# Side-chain swaps in a minibinder against a PolC-type DNA polymerase III

Target, a PolC-type DNA polymerase III from Flavobacteriales, possibly a single domain of it: MNWFRRKSYPEFWNTYSSYFKTSQEQQLEHIRFVVFDTETTGLDTKKDRILSIGCIAVEGLKIKVADQLETYVIQDIFNSETVKIHGLLKEGKLTKIDELEAVQQFLAYVKDAVLVAHHAAFDVAMINNALRRLELPKLKNKTLDTGHLFQKTKLDTSKAHFSLDELSKRFNIPLHDRHTASGDAYITALLFLKILSKLTARDQLTLKDLLRPVRVI

Starting binder, 94 residues: SPPPLTDEEKAQVVQRAKDLIAATKKQVKERVAKIEEEIAEILKKAADGETDDSEEETLQKVAEKEIEINDLKDRAEKAYGKVLRAARERLASN

The predicted pose of the binder on its target:
């Protein structure tokens, strides 16, 4: 009897992948969301690299303050002027790990959670390019974008794009620790919950409802 | 306590913050220009009949590209804020 083997991936990937073999919970109160933000060397998702990842969990539609991940990544691949300047300004007492270990910690932390970010395409692309450099497949998690979720509220249709700062001001969210990955992840988590409160004030919504595309104006 | 930064060291922190902001502004300009070229290509193919996209599909693709431009500008503002915060913290740690 012949045995077929799947493409061989590291054990941490197979563990991560195994979380997606169960059906996706649809009741928002029963879903674990992980809100995250990345700090990067620049704006090109293919050429630039992750410097830090900040994550915080939402369960039962509440921020779980004790359930966080904060990771700082050793930038040892580039010695360009931009990376050197970043390193000099950001010198400090922070424990840093390499990219492989950062990806391992991220995948172990998020598991099958629904990911949330503000303008999520960028942060997801940064993670996916790190995975590609490690010869791993793309993220399997479903992803929500707080910018797109805000558009679903119809509270302001004057433009298709709002910054995290603009929406934080609209919802009276304090901007403590702005401009760190962990601080921005926390602010985004507050924004996410404010937006969900508006969306669910009218209707009982499922994850499928939140995942439906919004028409960009 | 550690010795305070010299005037020359303070000037170096300020100059390096300026250099990083300038590098980010350059990256934004280059990336926006490429996206504007992509928008022009989408519109040209629609005008030349070289696409199966409807008019609505064409407008939606252009709108998504415009959102990408605004997201780049938003992330640049985030980067400027991070640079200014880091420089402020370095200067304050006399």
């Amino acid at each position: 009897m012949n045995w077929f083997r799947r493409k061989s991936y590291p054990e941490f990937w197979n563990t991560y992948s195994s979380y997606f073999k169960t059906s996706q919970e649809q009741q928002l109160e029963h879903i674990r969301f992980v809100v995250f933000d990345t700090e990067t060397t620049g704006l090109d998702t293919k050429k630039d690299r992750i410097l830090s990842i900040g994550c915080i969990a939402v369960e039962g539609l509440k921020i779980k303050v004790a359930d966080q991940l904060e990771t700082y990544v050793i930038q040892d691949i580039f010695n360009s002027e931009t990376v050197k300047i970043h390193g000099l300004l950001k010198e400090g007492k922070l424990t840093k790990i390499d990219e492989l270990e950062a990806v391992q910690q991220f995948l172990a932390y998020v598991k099958d959670a629904v990911l949330v970010a503000h303008h999520a395409a960028f942060d997801v692309a940064m993670i996916n390019n790190a995975l590609r450099r490690l010869e791993l497949p793309k993220l399997k998690n479903k992803t929500l974008d707080t910018g797109h979720l805000f558009q679903k509220t119809k509270l302001d249709t004057s433009k298709a794009h709002f910054s995290l700062d603009e929406l934080s001001k609209r919802f009276n969210i304090p901007l403590h620790d702005r401009h760190t990955a962990s601080g921005d992840a926390y602010i985004t988590a507050l924004l996410f919950l404010k937006i969900l409160s508006k969306l669910t004030a009218r209707d009982q919504l499922t994850l499928k409802d939140l995942l439906r595309p919004v028409r960009v104006i | 306590s550690p010795p305070p930064l010299t005037d020359e060291e303070k000037a170096q922190v300020v100059q390096r913050a300026k250099d990083l902001i300038a590098a980010t502004k350059k990256q934004v300009k280059e990336r926006v220009a490429k996206i504007e070229e992509e928008i022009a290509e989408i519109l040209k193919k629609a005008a030349d009949g070289e696409t199966d996209d409807s008019e609505e599909e064409t407008l939606q693709k252009v709108a998504e590209k415009e959102i990408e431009i605004n997201d780049l500008k938003d992330r640049a503002e985030k980067a400027y804020g991070k640079v200014l915060r880091a420089a402020r913290e370095r200067l304050a740690s006399n």

The binder laid two helices across a site made largely of loops. Helix 1 ran past the target's Leu43, Ile85 and Leu88. Helix 2 reached from the target's C-terminal tail, past His119 and His161, to an acidic patch formed by Asp37, Glu39, Asp123 and Asp184.

Every structure and effect reported here was computed by a prediction model, not measured. Each variant was built on the best design so far and compared with it.

## Arg75Leu

When Arg75Leu was introduced, predicted binding weakened. Arg75, on helix 2, had lain against the target's Leu43 and Phe122 and formed a salt bridge with Asp123. Leucine offered hydrophobic surface but neither the reach nor the charge for that bridge, a likely cause of the loss. The variant could not be placed reliably on the target, and arginine stayed.

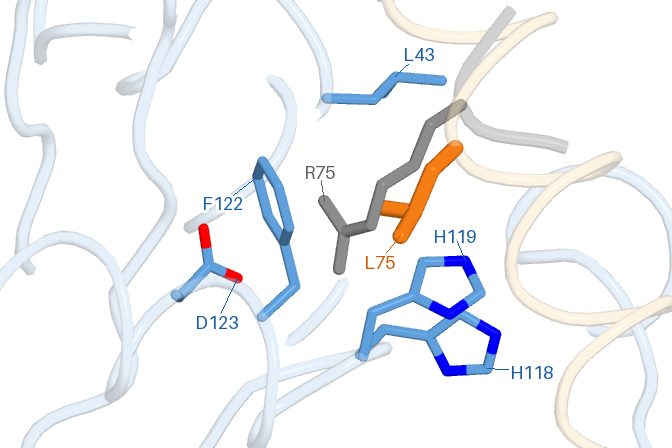
Arg75Leu, with the old side chain in gray, the new one in orange, and target residues including Leu43, Phe122 and Asp123 in blue. These views use one predicted model apiece and draw its polar contacts as dashes; a bond that most other predictions lack is treated as absent in the text.

## Asn70Asp

The bottom line on Asn70Asp was poorer predicted binding. Asn70, on helix 2, had rested against the target's His161. Aspartate has nearly the same shape, which points to the added charge or the lost amide hydrogen-bond donor, though the modelled complex was too uncertain to say which. The swap was dropped.

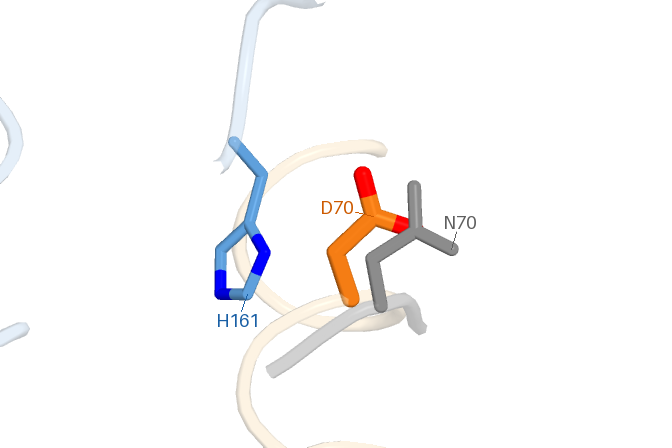
Asn70Asp beside the target's His161.

## Asp74His

The computed change in binding for Asp74His was a large decrease. Asp74, on helix 2, had fitted against the target's His161 and Ser163. A bulkier, mostly neutral ring may not suit that space, but no dependable arrangement emerged to confirm it. Aspartate was retained.

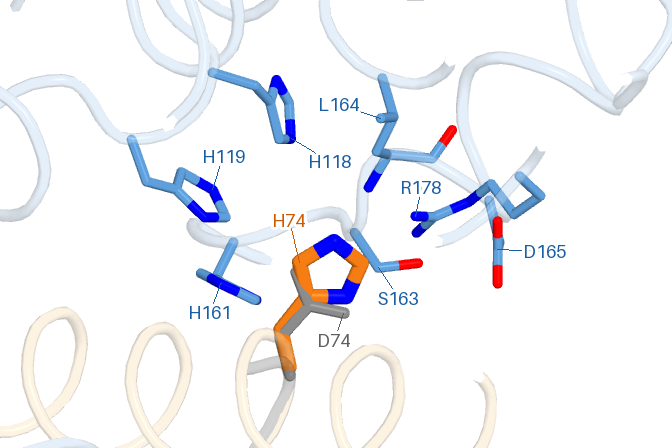
Asp74His laid onto the earlier design's pose, near the target's His119, His161 and Ser163.

## Leu72Trp

Applied to this binder, Leu72Trp was predicted to be highly detrimental. Leu72, on helix 2, had touched the target's Leu43, whereas the tryptophan variant had no convincing docked position. The large indole probably crowded that target loop or the binder's own helices. Leucine stayed.

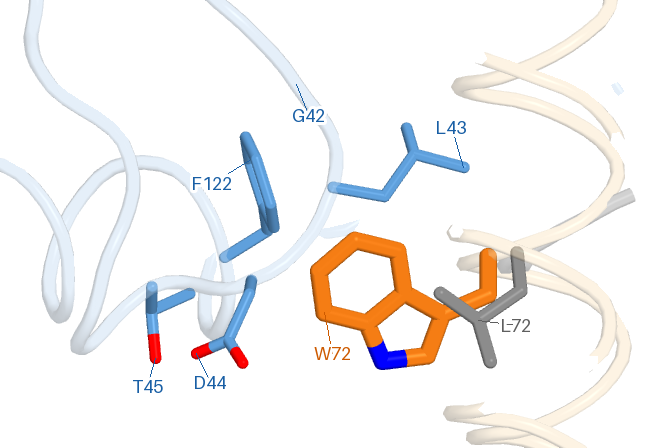
Leu72Trp laid onto the earlier design's pose, with the target's Gly42 to Thr45 and Phe122.

## Arg16Asp

Modelled binding under Arg16Asp was improved. Arg16, on helix 1, had leaned on the target's Leu88, while aspartate met Lys84 instead. The binder's Asp19 also gained a salt bridge to that lysine, and its Leu20 reached the target's Glu81, although its Lys82 left the target's His179. Exchanging positive for negative charge plausibly made this end of the helix a better partner for the target's Lys84. The swap was carried forward.

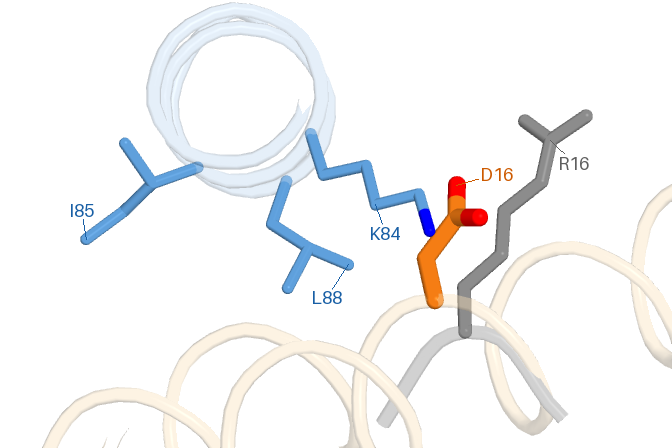
Arg16Asp with the target's Lys84, Ile85 and Leu88.

## Arg75Val

With Arg75Val in the binder, predicted binding weakened sharply. In the best design so far, Arg75 hydrogen-bonded to the backbone of the target's His119, touched Phe122 and paired with Asp123. The valine variant gave no trustworthy complex and was discarded. As with leucine, losing a long, charged side chain seemed the main cost, and valine is also a poor helix former.

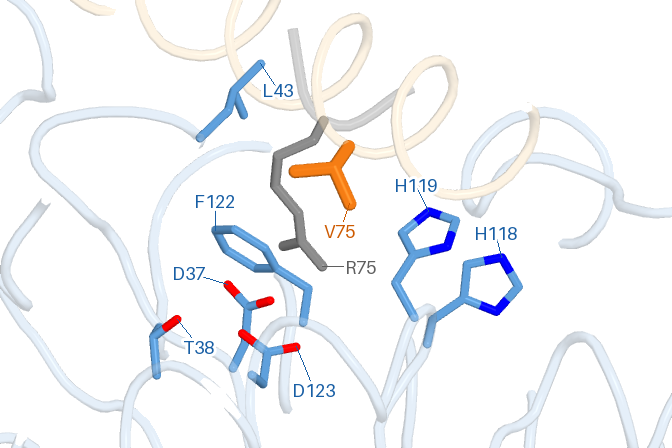
Arg75Val among target residues including His119, Phe122 and Asp123.

## Arg31Leu

The upshot of Arg31Leu was much better predicted binding. Arg31, on helix 1, had donated a hydrogen bond to the backbone of the target's Leu43, whereas leucine nestled against both Leu43 and Asp44. A few contacts disappeared elsewhere, including that of the binder's Thr24 with the same target leucine. A compact hydrophobic group apparently suited this loop better than a flexible charged one, and the swap was kept.

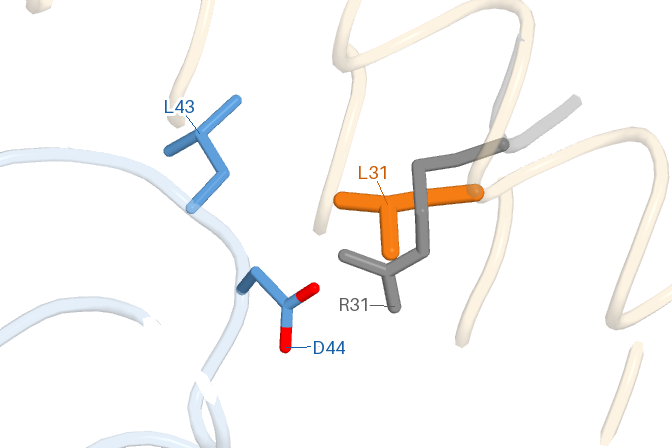
Arg31Leu against the target's Leu43 and Asp44.

## Lys82Phe

For Lys82Phe, the computed change in binding was essentially none. Lys82, on helix 2, had formed a salt bridge with the target's Glu39 and touched Leu89. Phenylalanine contacted both without the charge pairing, and the binder's Lys78 lost its bridge to the target's Asp184. New packing, including helix 1 contacts with the target's Leu43, may have offset those losses. The swap was not adopted.

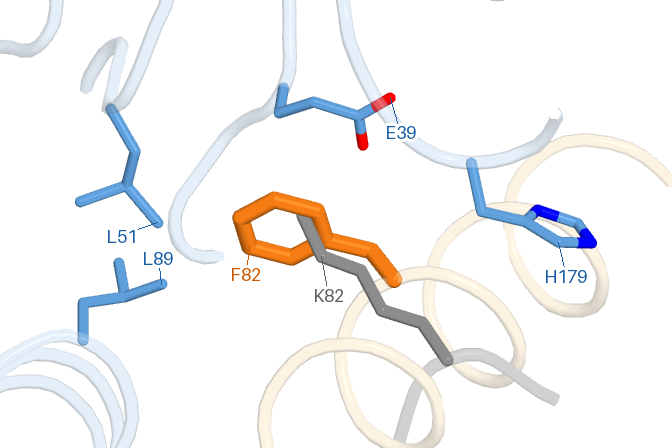
Lys82Phe with the target's Glu39, Leu51, Leu89 and His179.

## Leu72Ile

In this binder, Leu72Ile was predicted to be neutral. Leu72 by now only grazed the target's Leu43, and isoleucine did the same. Set beside the tryptophan result, this suggested a position that tolerated a new shape but not much more bulk. Leucine remained.

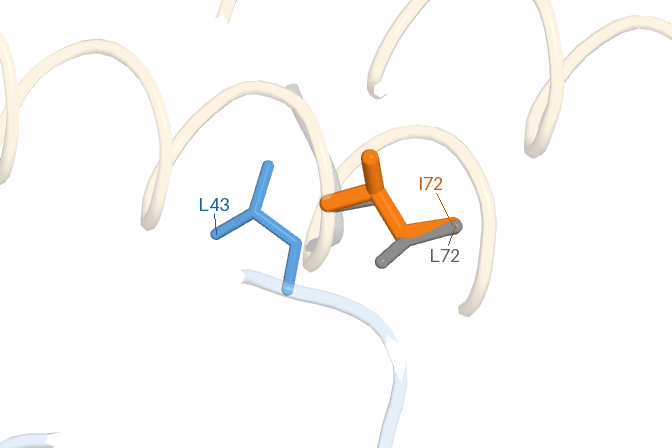
Leu72Ile near the target's Leu43.

## Gln27Ile

Predicted binding under Gln27Ile was severely impaired. Gln27, on helix 1, had lain against the target's Leu43 and hydrogen-bonded to both its backbone and Asp48. Isoleucine can make neither bond, so the swap probably removed a polar anchor on this loop. The variant's placement was uncertain, and glutamine stayed.

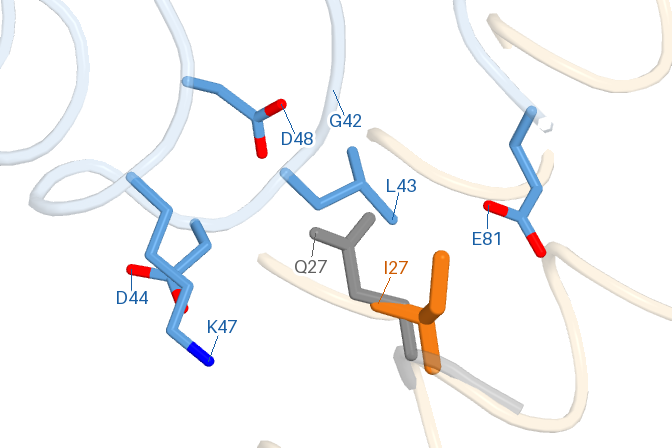
Gln27Ile with target residues including Gly42, Leu43 and Asp48.

## Val28Leu

Once Val28Leu was introduced, predicted binding improved. Val28, on helix 1, had scarcely reached the target's Leu43, and leucine, one carbon longer, made proper contact. The binder's Thr24 regained its contact there too, and its Glu56 settled against the target's Arg215. Filling a small gap was the likely benefit, perhaps helped by leucine's preference for helices. This became the best design so far.

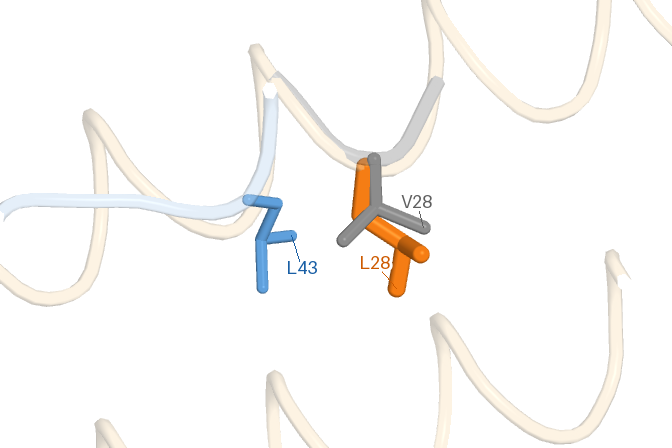
Val28Leu beside the target's Leu43.

## Lys78Glu

The verdict on Lys78Glu was poorer computed binding. Lys78, on helix 2, had bridged the target's Asp37 and Asp184, despite lying near the positive Arg178. Glutamate lost both bridges and merely brushed that arginine, while the binder's Ile67 and Asp71 each lost a contact with the target's His161. The acidic pair seemed to decide which charge belonged here, and lysine was retained.

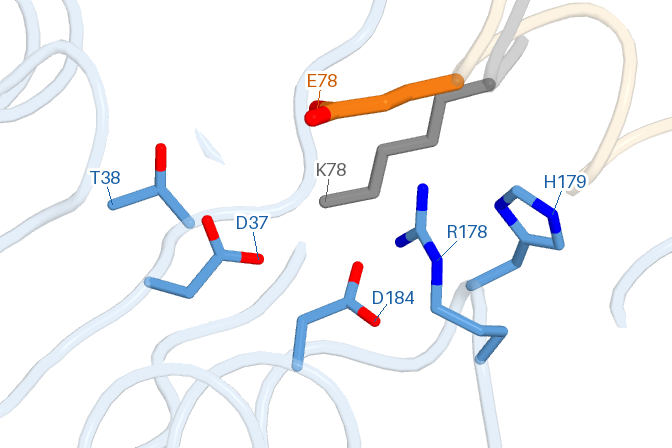
Lys78Glu among target residues including Asp37, Arg178 and Asp184.

## Lys82Phe with Leu28 present

The predicted change in binding for Lys82Phe, now on the design carrying Leu28, was negligible. The ring again gave up the salt bridge to the target's Glu39 and lay against Glu39 and Leu89. Other contacts shifted in both directions, consistent with an even trade, and the best design so far was unchanged.

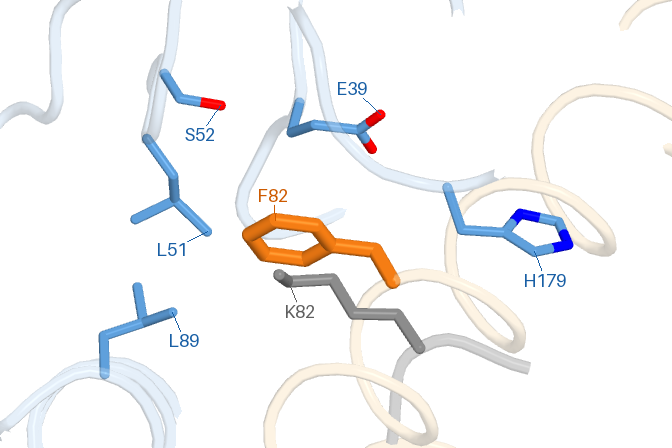
Lys82Phe with target residues including Glu39, Leu51 and Leu89.

## Glu64Arg + Ala79Gln + Lys82Phe

Applied together, Glu64Arg + Ala79Gln + Lys82Phe were predicted to be beneficial. All three lay on helix 2, where neither Glu64 nor Ala79 had made a consistent target contact. Arg64 now reached the target's Val216, and Gln79 hydrogen-bonded to the backbone of the target's Thr40. Phe82 exchanged the lysine's salt bridge for a seat among the target's Glu39, Leu51 and Leu89.

Since Lys82Phe alone had been neutral, the gain probably needed at least one of the longer side chains at 64 and 79, but the contributions could not be separated. All three were carried forward.

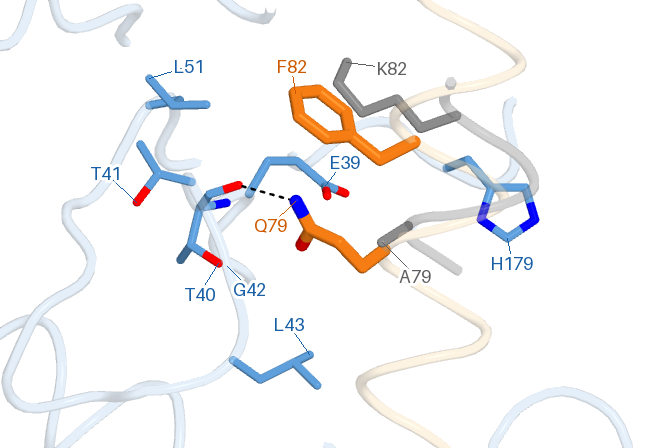
Lys82Phe and Ala79Gln with target residues including Glu39, Thr40 and Leu51.

## Asp71Glu

Modelled binding under Asp71Glu was preserved. Asp71, on helix 2, had hydrogen-bonded to the target's His119 and His161. Glutamate still touched both but lost those bonds and approached the like-charged Asp145 of the target. The binder's Asp74 also lost its bond to the target's His119. The contacts did not explain why this cost so little. Aspartate stayed.

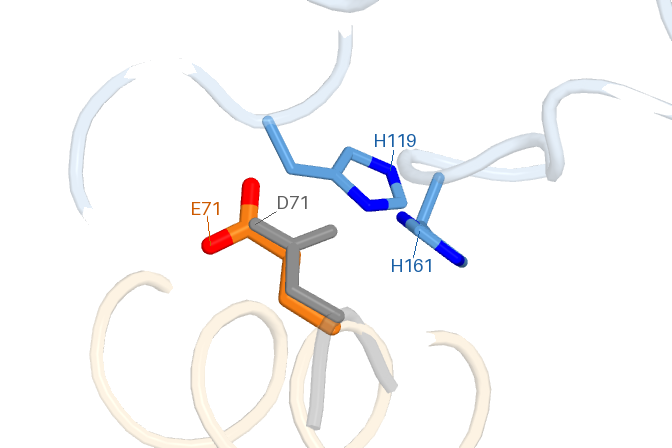
Asp71Glu with the target's His119 and His161.

## Leu72Met + Phe82Leu + Arg90Tyr

When Leu72Met + Phe82Leu + Arg90Tyr were introduced into helix 2, predicted binding stayed about the same. Met72 made fuller contact with the target's Leu43. Leu82 kept the target's Glu39 but exchanged Leu51 and Leu89 for Ile85. Tyr90 lay on the target's Leu88 and Glu91 as arginine had, without the hydrogen bond to the Gly87 backbone. Each swap may have been harmless, or their effects may have cancelled. None was kept.

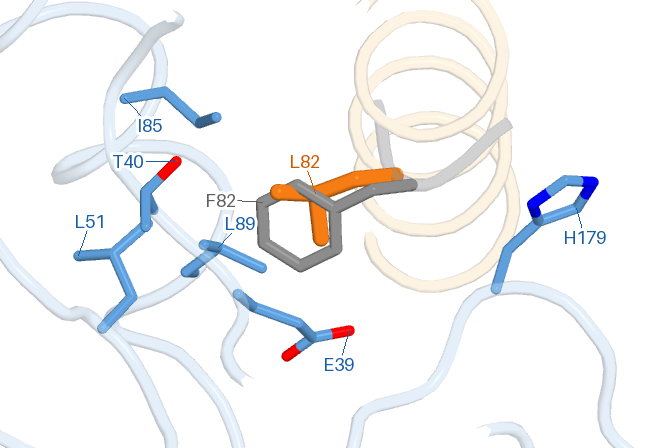
Phe82Leu with target residues including Glu39, Leu51, Ile85 and Leu89.

## Arg85Tyr

The bottom line on Arg85Tyr was that predicted binding hardly moved. Arg85, on helix 2, had formed a salt bridge with the target's Asp177 and hydrogen bonds to the backbones of Asp177 and Arg178. Tyrosine retained only the packing against the target's His179 and Thr180. The polar links may have been worth little in competition with water. Arginine was left in place.

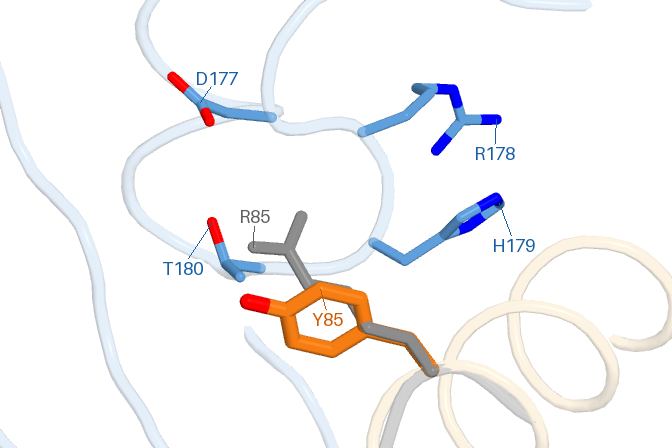
Arg85Tyr beside the target's Asp177, Arg178, His179 and Thr180.

## The resulting design

The best design overall carried Arg16Asp + Val28Leu + Arg31Leu + Glu64Arg + Ala79Gln + Lys82Phe, and its predicted binding was far better than that of the starting binder.

Its sequence: SPPPLTDEEKAQVVQDAKDLIAATKKQLKELVAKIEEEIAEILKKAADGETDDSEEETLQKVARKEIEINDLKDRAEKQYGFVLRAARERLASN

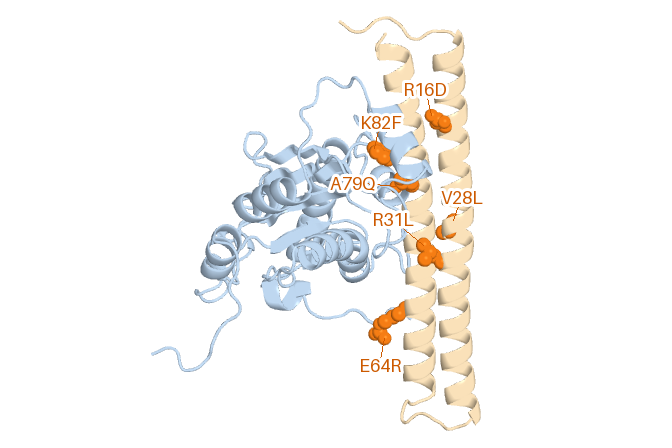
The whole final complex, with the target in pale blue, the binder in pale orange and the side chains that differ from the start as orange spheres.

## What this target wants from a binder

On helix 1, the predictions favored hydrophobic cover for the target's Leu43, supplied by leucines at binder positions 28 and 31, with Gln27 kept to hydrogen-bond to the same loop. They also favored acidic side chains at binder positions 16 and 19, facing the target's Lys84.

On helix 2, they favored long, positive side chains opposite the acidic patch: Arg75 for the target's Asp123, and Lys78 for its Asp37 and Asp184. Beside the target's His119 and His161, the binder's small polar Asn70 and Asp74 were preferred, while position 71 accepted either acid. The binder's Arg64, Gln79 and Phe82 were favored as a set. Position 82 was otherwise permissive, position 85 took arginine or tyrosine, and position 72 took medium-sized hydrophobic residues.

The swaps to avoid, by these predictions, were aliphatic replacements for the binder's Gln27 or Arg75, a negative charge at 70 or 78, histidine at 74 and tryptophan at 72.